The target is the toxin RelG.

Target sequence: MTYKLSISRKAQKQLAKLPANDYKKVKQTILDLADEPRPAGSKKLKGRNGWRVRQGDYRIIYDIEDDVLVVTVLDAGHRKDIYKK

Starting nanobody, numbered sequentially along the chain: EVQLVESGGGVVQPGRSLRLSCAASGFPIGRILTHWVRQAPGKGLEWIGNIDILGNTDYNPSLKSLVTISRDDSTNTLYLQMNSLRAEDTAIYYCARDDPDDPDSDDDLYWGKGTLVTVSS

Folding the sequences together gives this model.
Amino acid sequence: MTYKLSISRKAQKQLAKLPANDYKKVKQTILDLADEPRPAGSKKLKGRNGWRVRQGDYRIIYDIEDDVLVVTVLDAGHRKDIYKK
Amino acid sequence: EVQLVESGGGVVQPGRSLRLSCAASGFPIGRILTHWVRQAPGKGLEWIGNIDILGNTDYNPSLKSLVTISRDDSTNTLYLQMNSLRAEDTAIYYCARDDPDDPDSDDDLYWGKGTLVTVSS
Repeated sequence: MTYKLSISRKAQKQLAKLPANDYKKVKQTILDLADEPRPAGSKKLKGRNGWRVRQGDYRIIYDIEDDVLVVTVLDAGHRKDIYKK
Repeated sequence: EVQLVESGGGVVQPGRSLRLSCAASGFPIGRILTHWVRQAPGKGLEWIGNIDILGNTDYNPSLKSLVTISRDDSTNTLYLQMNSLRAEDTAIYYCARDDPDDPDSDDDLYWGKGTLVTVSS
């Protein structure tokens, strides 16, 4: 039914810096990945492992491990910043 | 202003349980990774564990069977439950929060003032 969610320490620090309303929206997008890790508009990354979903101007980078039902959020940042990484 | 205030320490007999509280102000306790750390007399800091924004906990393997970290977002409070206390658990117990302005360092924390737990044998 539901994937277990994990979130990296880096991603948590990135989220903590968001304005409160954006934090709530981005956190909810992350929470929703537990029930559907490949939602509409999600994209498998090219040239590296992982997936990306969008929330407004923010991008959430995560891994899916279907064999153990785990989603790990690795990075969350503004679209202009996420590409420089 | 960010503040963390620990409470619930005191003198307790070996074998008993104790729950410590950490009241947060100036930030929502569930918004960032928070930790419990202790320092026994004459010893260095020992990390106990943390709880993340999703509610997942991670523990020092040597203490994992003895402690439980929990959080109550409605009261903005972090808890440490300790069971089967021993004399070696005598320490000052601190809660601490990550510093989001330093993404490259995991040891720059905002610290509380600590609460003393004494386990009298």

Nothing here is measured: the structures are predicted, and every statement about binding is inferred from them.

## Mutant N56Q

Q: In the binder's CDR2, N56 hydrogen-bonds to the backbone of target L5. What does N56Q do?

A: It is expected to reduce affinity, so the starting design remains the incumbent. No reliable pose emerges. Glutamine keeps the amide, but its extra methylene may carry that group out of bonding position.

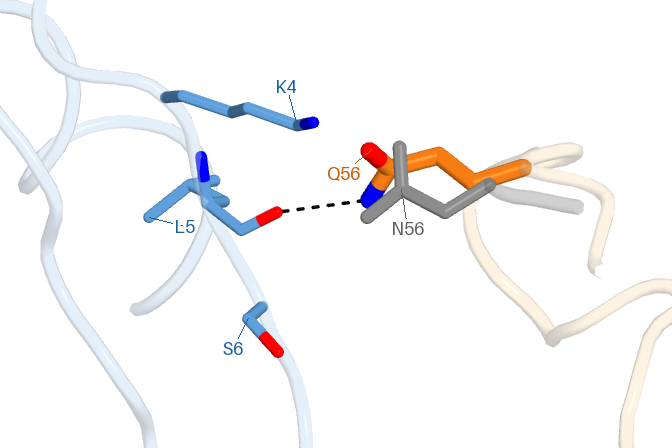
N56Q near target K4, L5 and S6, with the old side chain gray, the new one orange and target residues blue. Throughout, dashed lines are the polar contacts of just the one model drawn; the text counts only contacts that most of the models share.

## Mutant L54N

Q: Binder L54, also in CDR2, lies against the target strand at L5, S6 and I7. How does L54N fare?

A: This mutant is predicted to bind more weakly, and its placement is uncertain. Asparagine is near leucine in size but polar, so it probably covers the strand's hydrophobic surface less favorably.

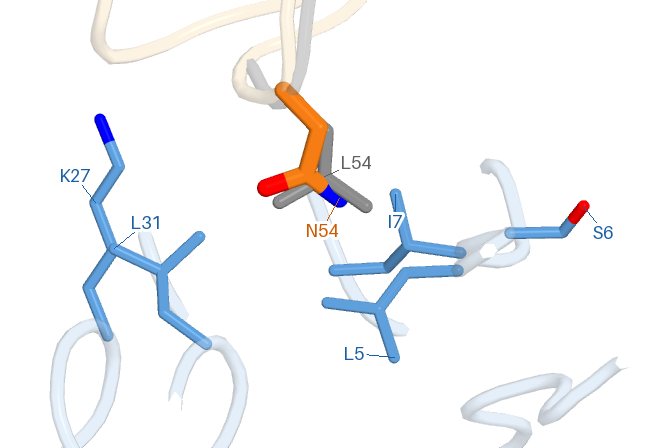
L54N laid onto the incumbent's pose, with target L5, S6, I7, K27 and L31.

## Mutant L54D

Q: What if L54D puts a negative charge where leucine meets that same target strand?

A: Weaker binding is predicted, with no dependable pose. Although the target is rich in basic residues, this patch is largely nonpolar, and stripping water from a carboxylate here is likely costly.

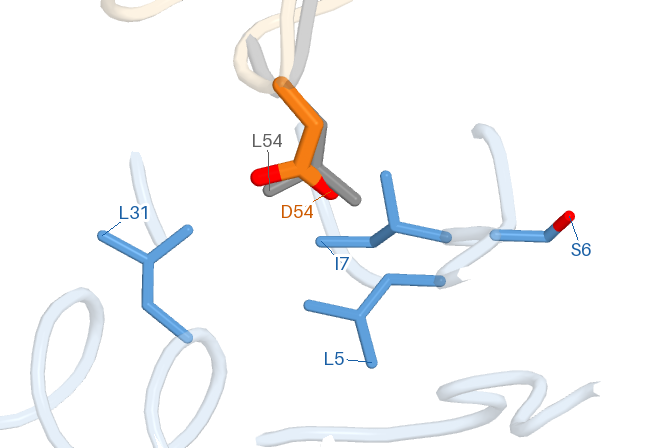
L54D overlaid on the incumbent's pose beside target L5, S6, I7 and L31.

## Mutant D52Q

Q: The binder's CDR2 residue D52 only grazes target I7 and Q12. What follows from D52Q?

A: The substitution is expected to reduce affinity. The complex is not modelled with confidence, and such light contact hardly explains the loss. Aspartate may help hold the loop in shape.

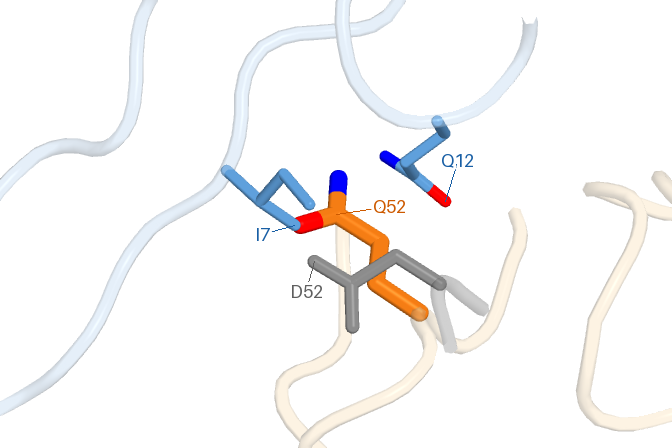
D52Q placed on the incumbent's pose, with target I7 and Q12.

## Mutant R31M

Q: In CDR1, binder R31 rests on target A16 and Y23 and hydrogen-bonds to the backbone of target L18. How does R31M compare?

A: It is predicted to bind more tightly and becomes the incumbent. M31 keeps the packing and trades the L18 bond for one from its own backbone to Y23, while binder P100 loses contact with target K17. A neutral, hydrophobic side chain plausibly suits this patch on a positively charged target better than arginine.

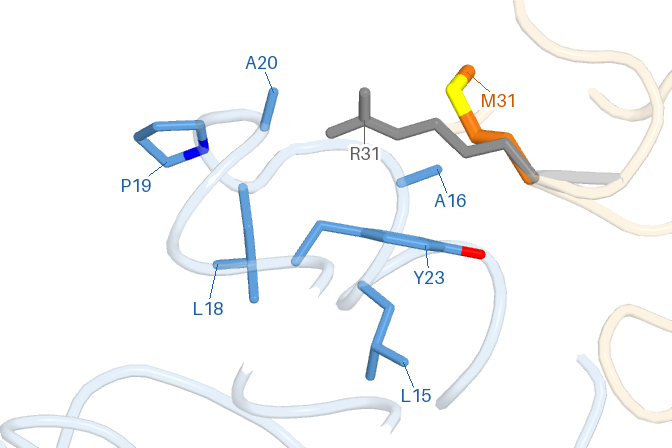
R31M among target L15, A16, L18, P19, A20 and Y23.

## Mutant I32V

Q: Next door, binder I32 sits against K13 and A16 on a target helix. What happens when I32V removes a carbon?

A: A large drop in affinity is expected, and the mutant has no trustworthy pose. Valine may be too short to fill the space against the helix.

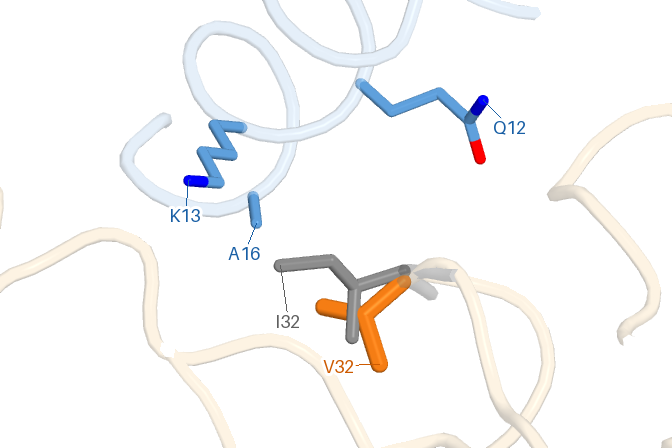
I32V with target Q12, K13 and A16.

## Mutant S105K

Q: The backbone of binder S105, in CDR3, hydrogen-bonds to target K13. What is the effect of S105K?

A: Predicted affinity is essentially unchanged, and the incumbent keeps serine. K105 merely brushes K13. Its side chain probably points toward solvent, where an added charge matters little.

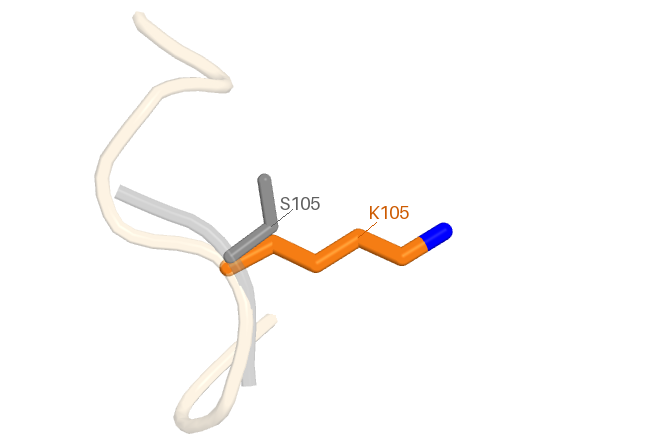
S105K, with no target residue close enough to be drawn.

## Mutant D52T

Q: In the current incumbent, binder D52 leans on target I7. Where does D52T lead?

A: To much weaker predicted binding, without a settled pose. Threonine is neutral and branches close to the backbone, and either feature might disturb a loop shape that aspartate supports.

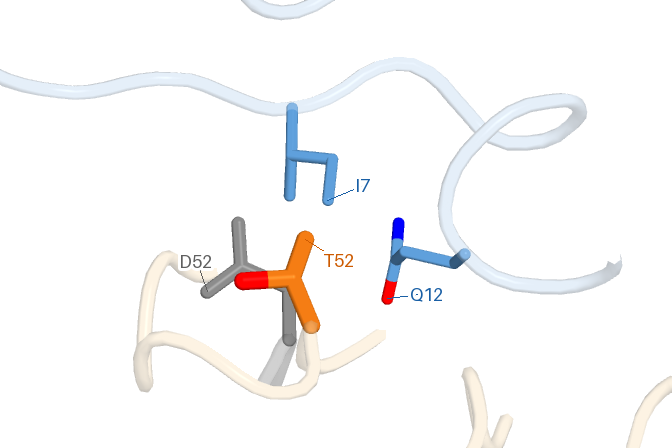
D52T beside target I7 and Q12.

## Mutant M31V

Q: Binder M31 contacts target A16 and Y23, with its backbone bonded to Y23. What does M31V change?

A: Affinity is expected to stay about level, so methionine remains. V31 keeps the packing and bond with Y23 but gives up A16, while binder P100 regains target K17. This suggests that hydrophobic character matters more here than length.

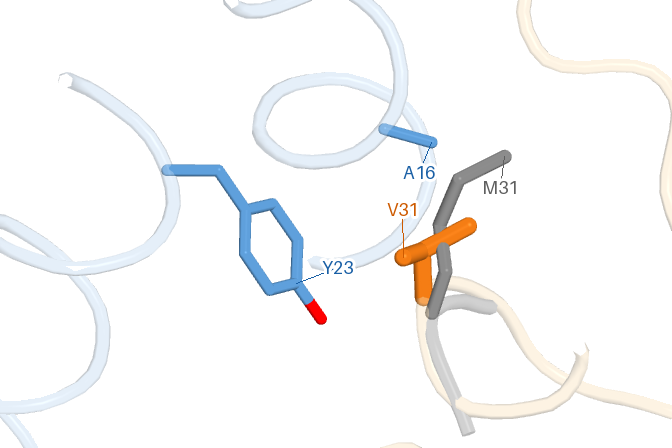
M31V with target A16 and Y23.

## Mutant D98S

Q: In CDR3, binder D98 forms a salt bridge with target R9 and lies against target K13. How does D98S do?

A: It is predicted to bind far more weakly and cannot be placed reliably. Serine has no charge to pair with R9, which is the likely cause.

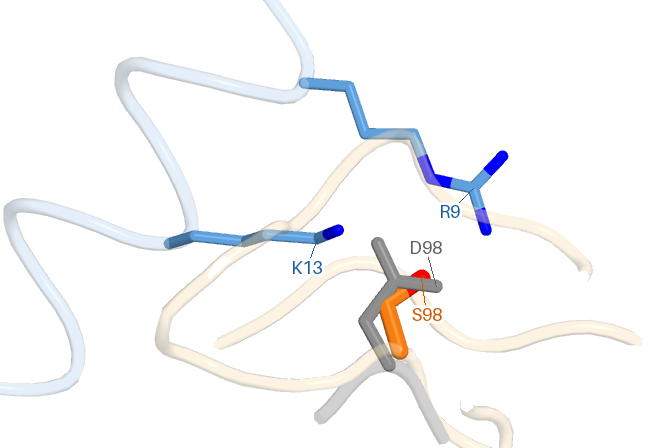
D98S laid onto the incumbent's pose, with target R9 and K13.

## Mutant P100T

Q: The ring of binder P100, in CDR3, nestles against target K13 and A16. What comes of P100T?

A: This substitution is expected to reduce affinity sharply, leaving the binding mode unclear. Proline both offers a nonpolar surface and restricts the backbone, so threonine may cost packing and loosen the loop.

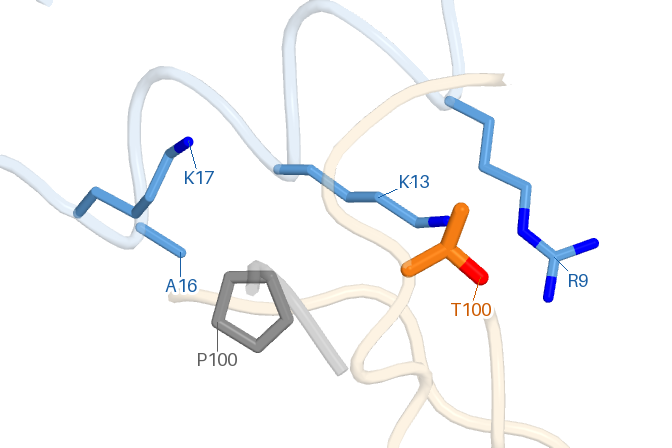
P100T overlaid on the incumbent's pose near target R9, K13, A16 and K17.

## Mutant I32A

Q: I32A leaves a methyl group where the binder's isoleucine meets target K13 and A16. What is the result?

A: Binding is predicted to be much weaker, and no convincing pose appears. Together with valine, alanine suggests that this position needs enough bulk to reach the helix.

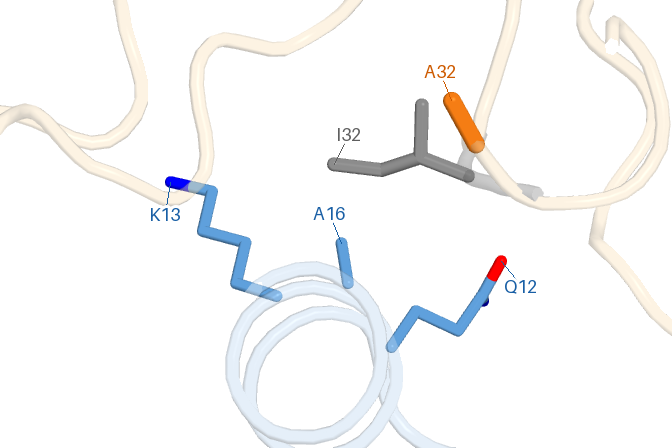
I32A placed on the incumbent's pose, with target Q12, K13 and A16.

## Mutant H35D

Q: Binder H35, in CDR1, hydrogen-bonds to target R9. What if H35D offers that arginine a carboxylate?

A: Expected affinity falls steeply, and the pose is uncertain. Opposite charges still need suitable geometry: aspartate may be too short, or may be repelled by binder D98 and D106, which already engage R9.

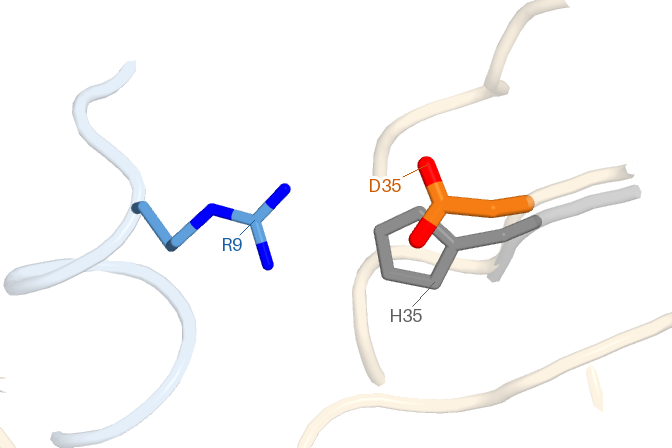
H35D beside target R9.

## Mutant D52R

Q: D52R reverses the charge of the binder residue resting on target I7. How does it compare?

A: The mutant is predicted to bind far more weakly, with no well-defined complex. Bulk and positive charge may contribute, but glutamine and threonine also lose, hinting at a structural role for aspartate itself.

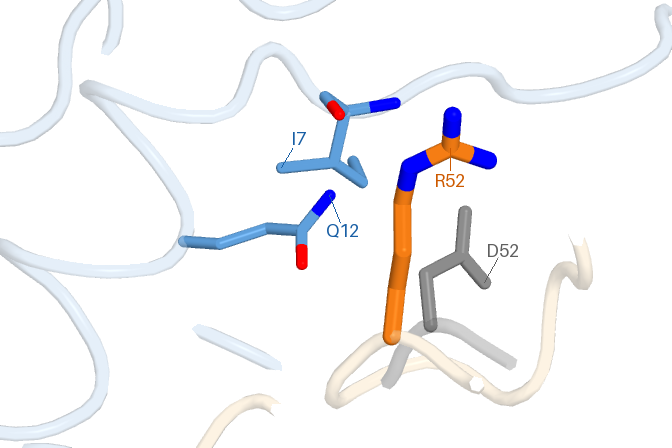
D52R with target I7 and Q12.

## Mutant P103L

Q: Binder P103, in CDR3, makes only glancing contact with target K13. What does P103L do?

A: It is expected to enhance affinity greatly, and it joins R31M in the incumbent. L103 lies against target K13 and Q14. Leucine's longer reach probably lets it cover the nonpolar stems of these polar side chains.

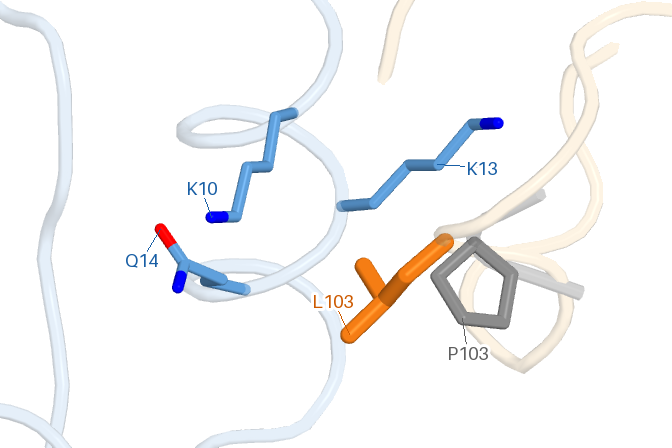
P103L near target K10, K13 and Q14.

## Mutant D99N

Q: In the same loop, binder D99 scarcely reaches target K13. What happens when D99N turns its acid into an amide?

A: Tighter binding is predicted, and the substitution is carried forward. N99 is just as marginal a neighbor of K13, so the contacts do not explain the gain. Removing a charge might ease repulsion within the aspartate-rich CDR3.

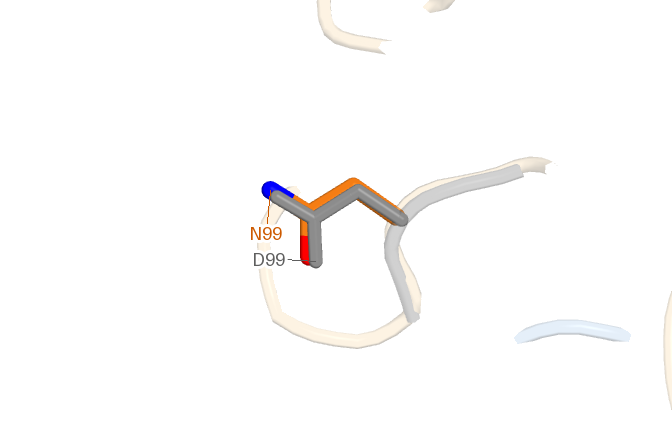
D99N, with no target residue near enough to be shown.

## Mutant L54K

Q: Binder L54 still covers target L5, S6 and I7. How does L54K fare in this incumbent?

A: A large loss of affinity is expected, and no reliable pose is found. Lysine has a hydrocarbon stem but a charged tip. Like asparagine and aspartate, it probably mismatches a patch that favors a nonpolar partner.

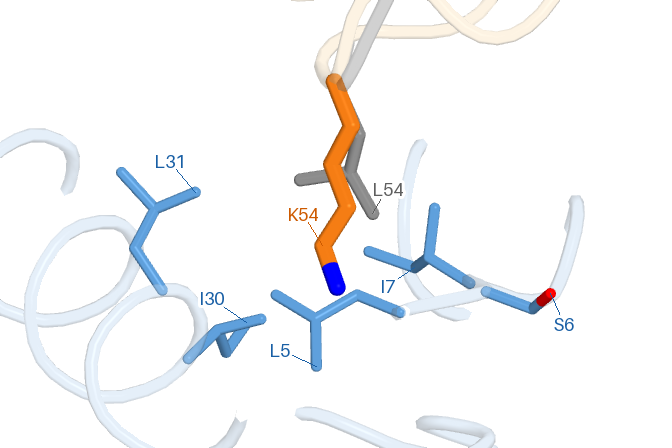
L54K laid onto the incumbent's pose, with target L5, S6, I7, I30 and L31.

## Mutant D98S in a new background

Q: Binder D98 contacts target R9 and K13, forming a salt bridge with R9. What does D98S do now that P103L and D99N are present?

A: Again the mutant is predicted to bind much more weakly, with its placement unresolved. The gains elsewhere in CDR3 apparently cannot replace this charge pair.

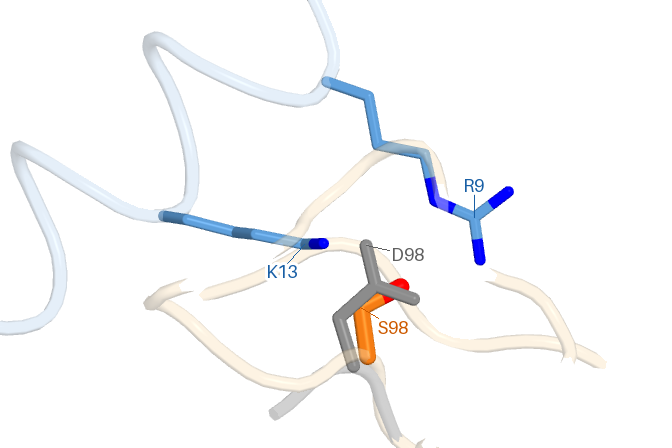
D98S overlaid on the updated incumbent's pose beside target R9 and K13.

## Mutant I32V in a new background

Q: Binder I32 continues to meet target K13 and A16. How does I32V behave alongside P103L and D99N?

A: It is expected to reduce affinity, though less severely than before, and isoleucine stays. V32 only skims target Q12 and A16. Binder M31 loses its contact with target A16 and its backbone bond to target Y23, and binder D101 loses a salt bridge with target K17. The shorter side chain seems to alter how both CDR1 and CDR3 sit.

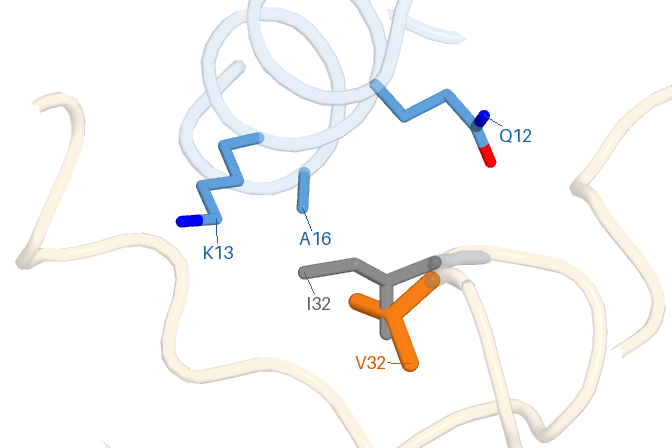
I32V in the updated incumbent, with target Q12, K13 and A16.

## The overall best design

The top-ranked variant carries R31M, P103L and D99N. It is predicted to bind far more tightly than the start, with a confidently modelled interface.

Final sequence: EVQLVESGGGVVQPGRSLRLSCAASGFPIGMILTHWVRQAPGKGLEWIGNIDILGNTDYNPSLKSLVTISRDDSTNTLYLQMNSLRAEDTAIYYCARDNPDDLDSDDDLYWGKGTLVTVSS

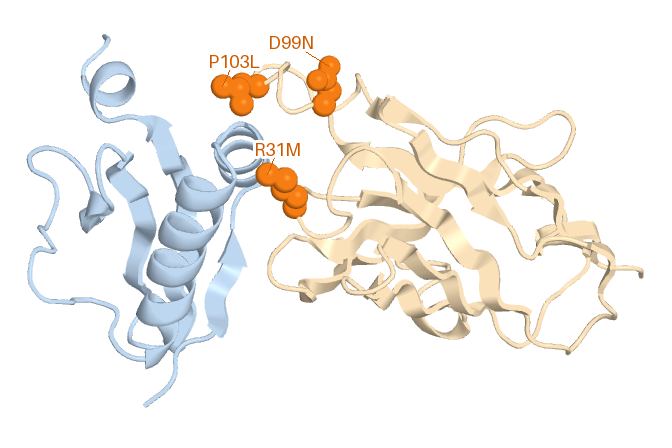
The final complex, with the target pale blue, the binder pale orange and the side chains changed by R31M, D99N and P103L as orange spheres.

## What RelG wants from a binder

The predictions favor acidic side chains facing the target's basic helix. Binder D98 pairs with target R9, D106 with R9 and K13, and D101 with K17, though only D98 is tested by substitution. Placement matters more than net charge, since histidine is preferred to aspartate at binder position 35, and asparagine to aspartate at 99.

They also favor nonpolar packing around those charges: binder I32 and P100 against target K13 and A16, leucine at 103 against target K13 and Q14, and methionine or valine at 31 against target Y23. Along the target's L5 to I7 strand, the preference is for binder L54 as a hydrophobic cover and N56 as a short hydrogen-bonding amide, with D52 retained nearby. Binder L33, on target R9, and I53, on target I7 and Q12, also line the interface but are never varied.

The changes to avoid in the binder, by these predictions, are polar or charged residues at 54, smaller ones at 32, a longer amide at 56, and replacement of H35, D52, D98 or P100.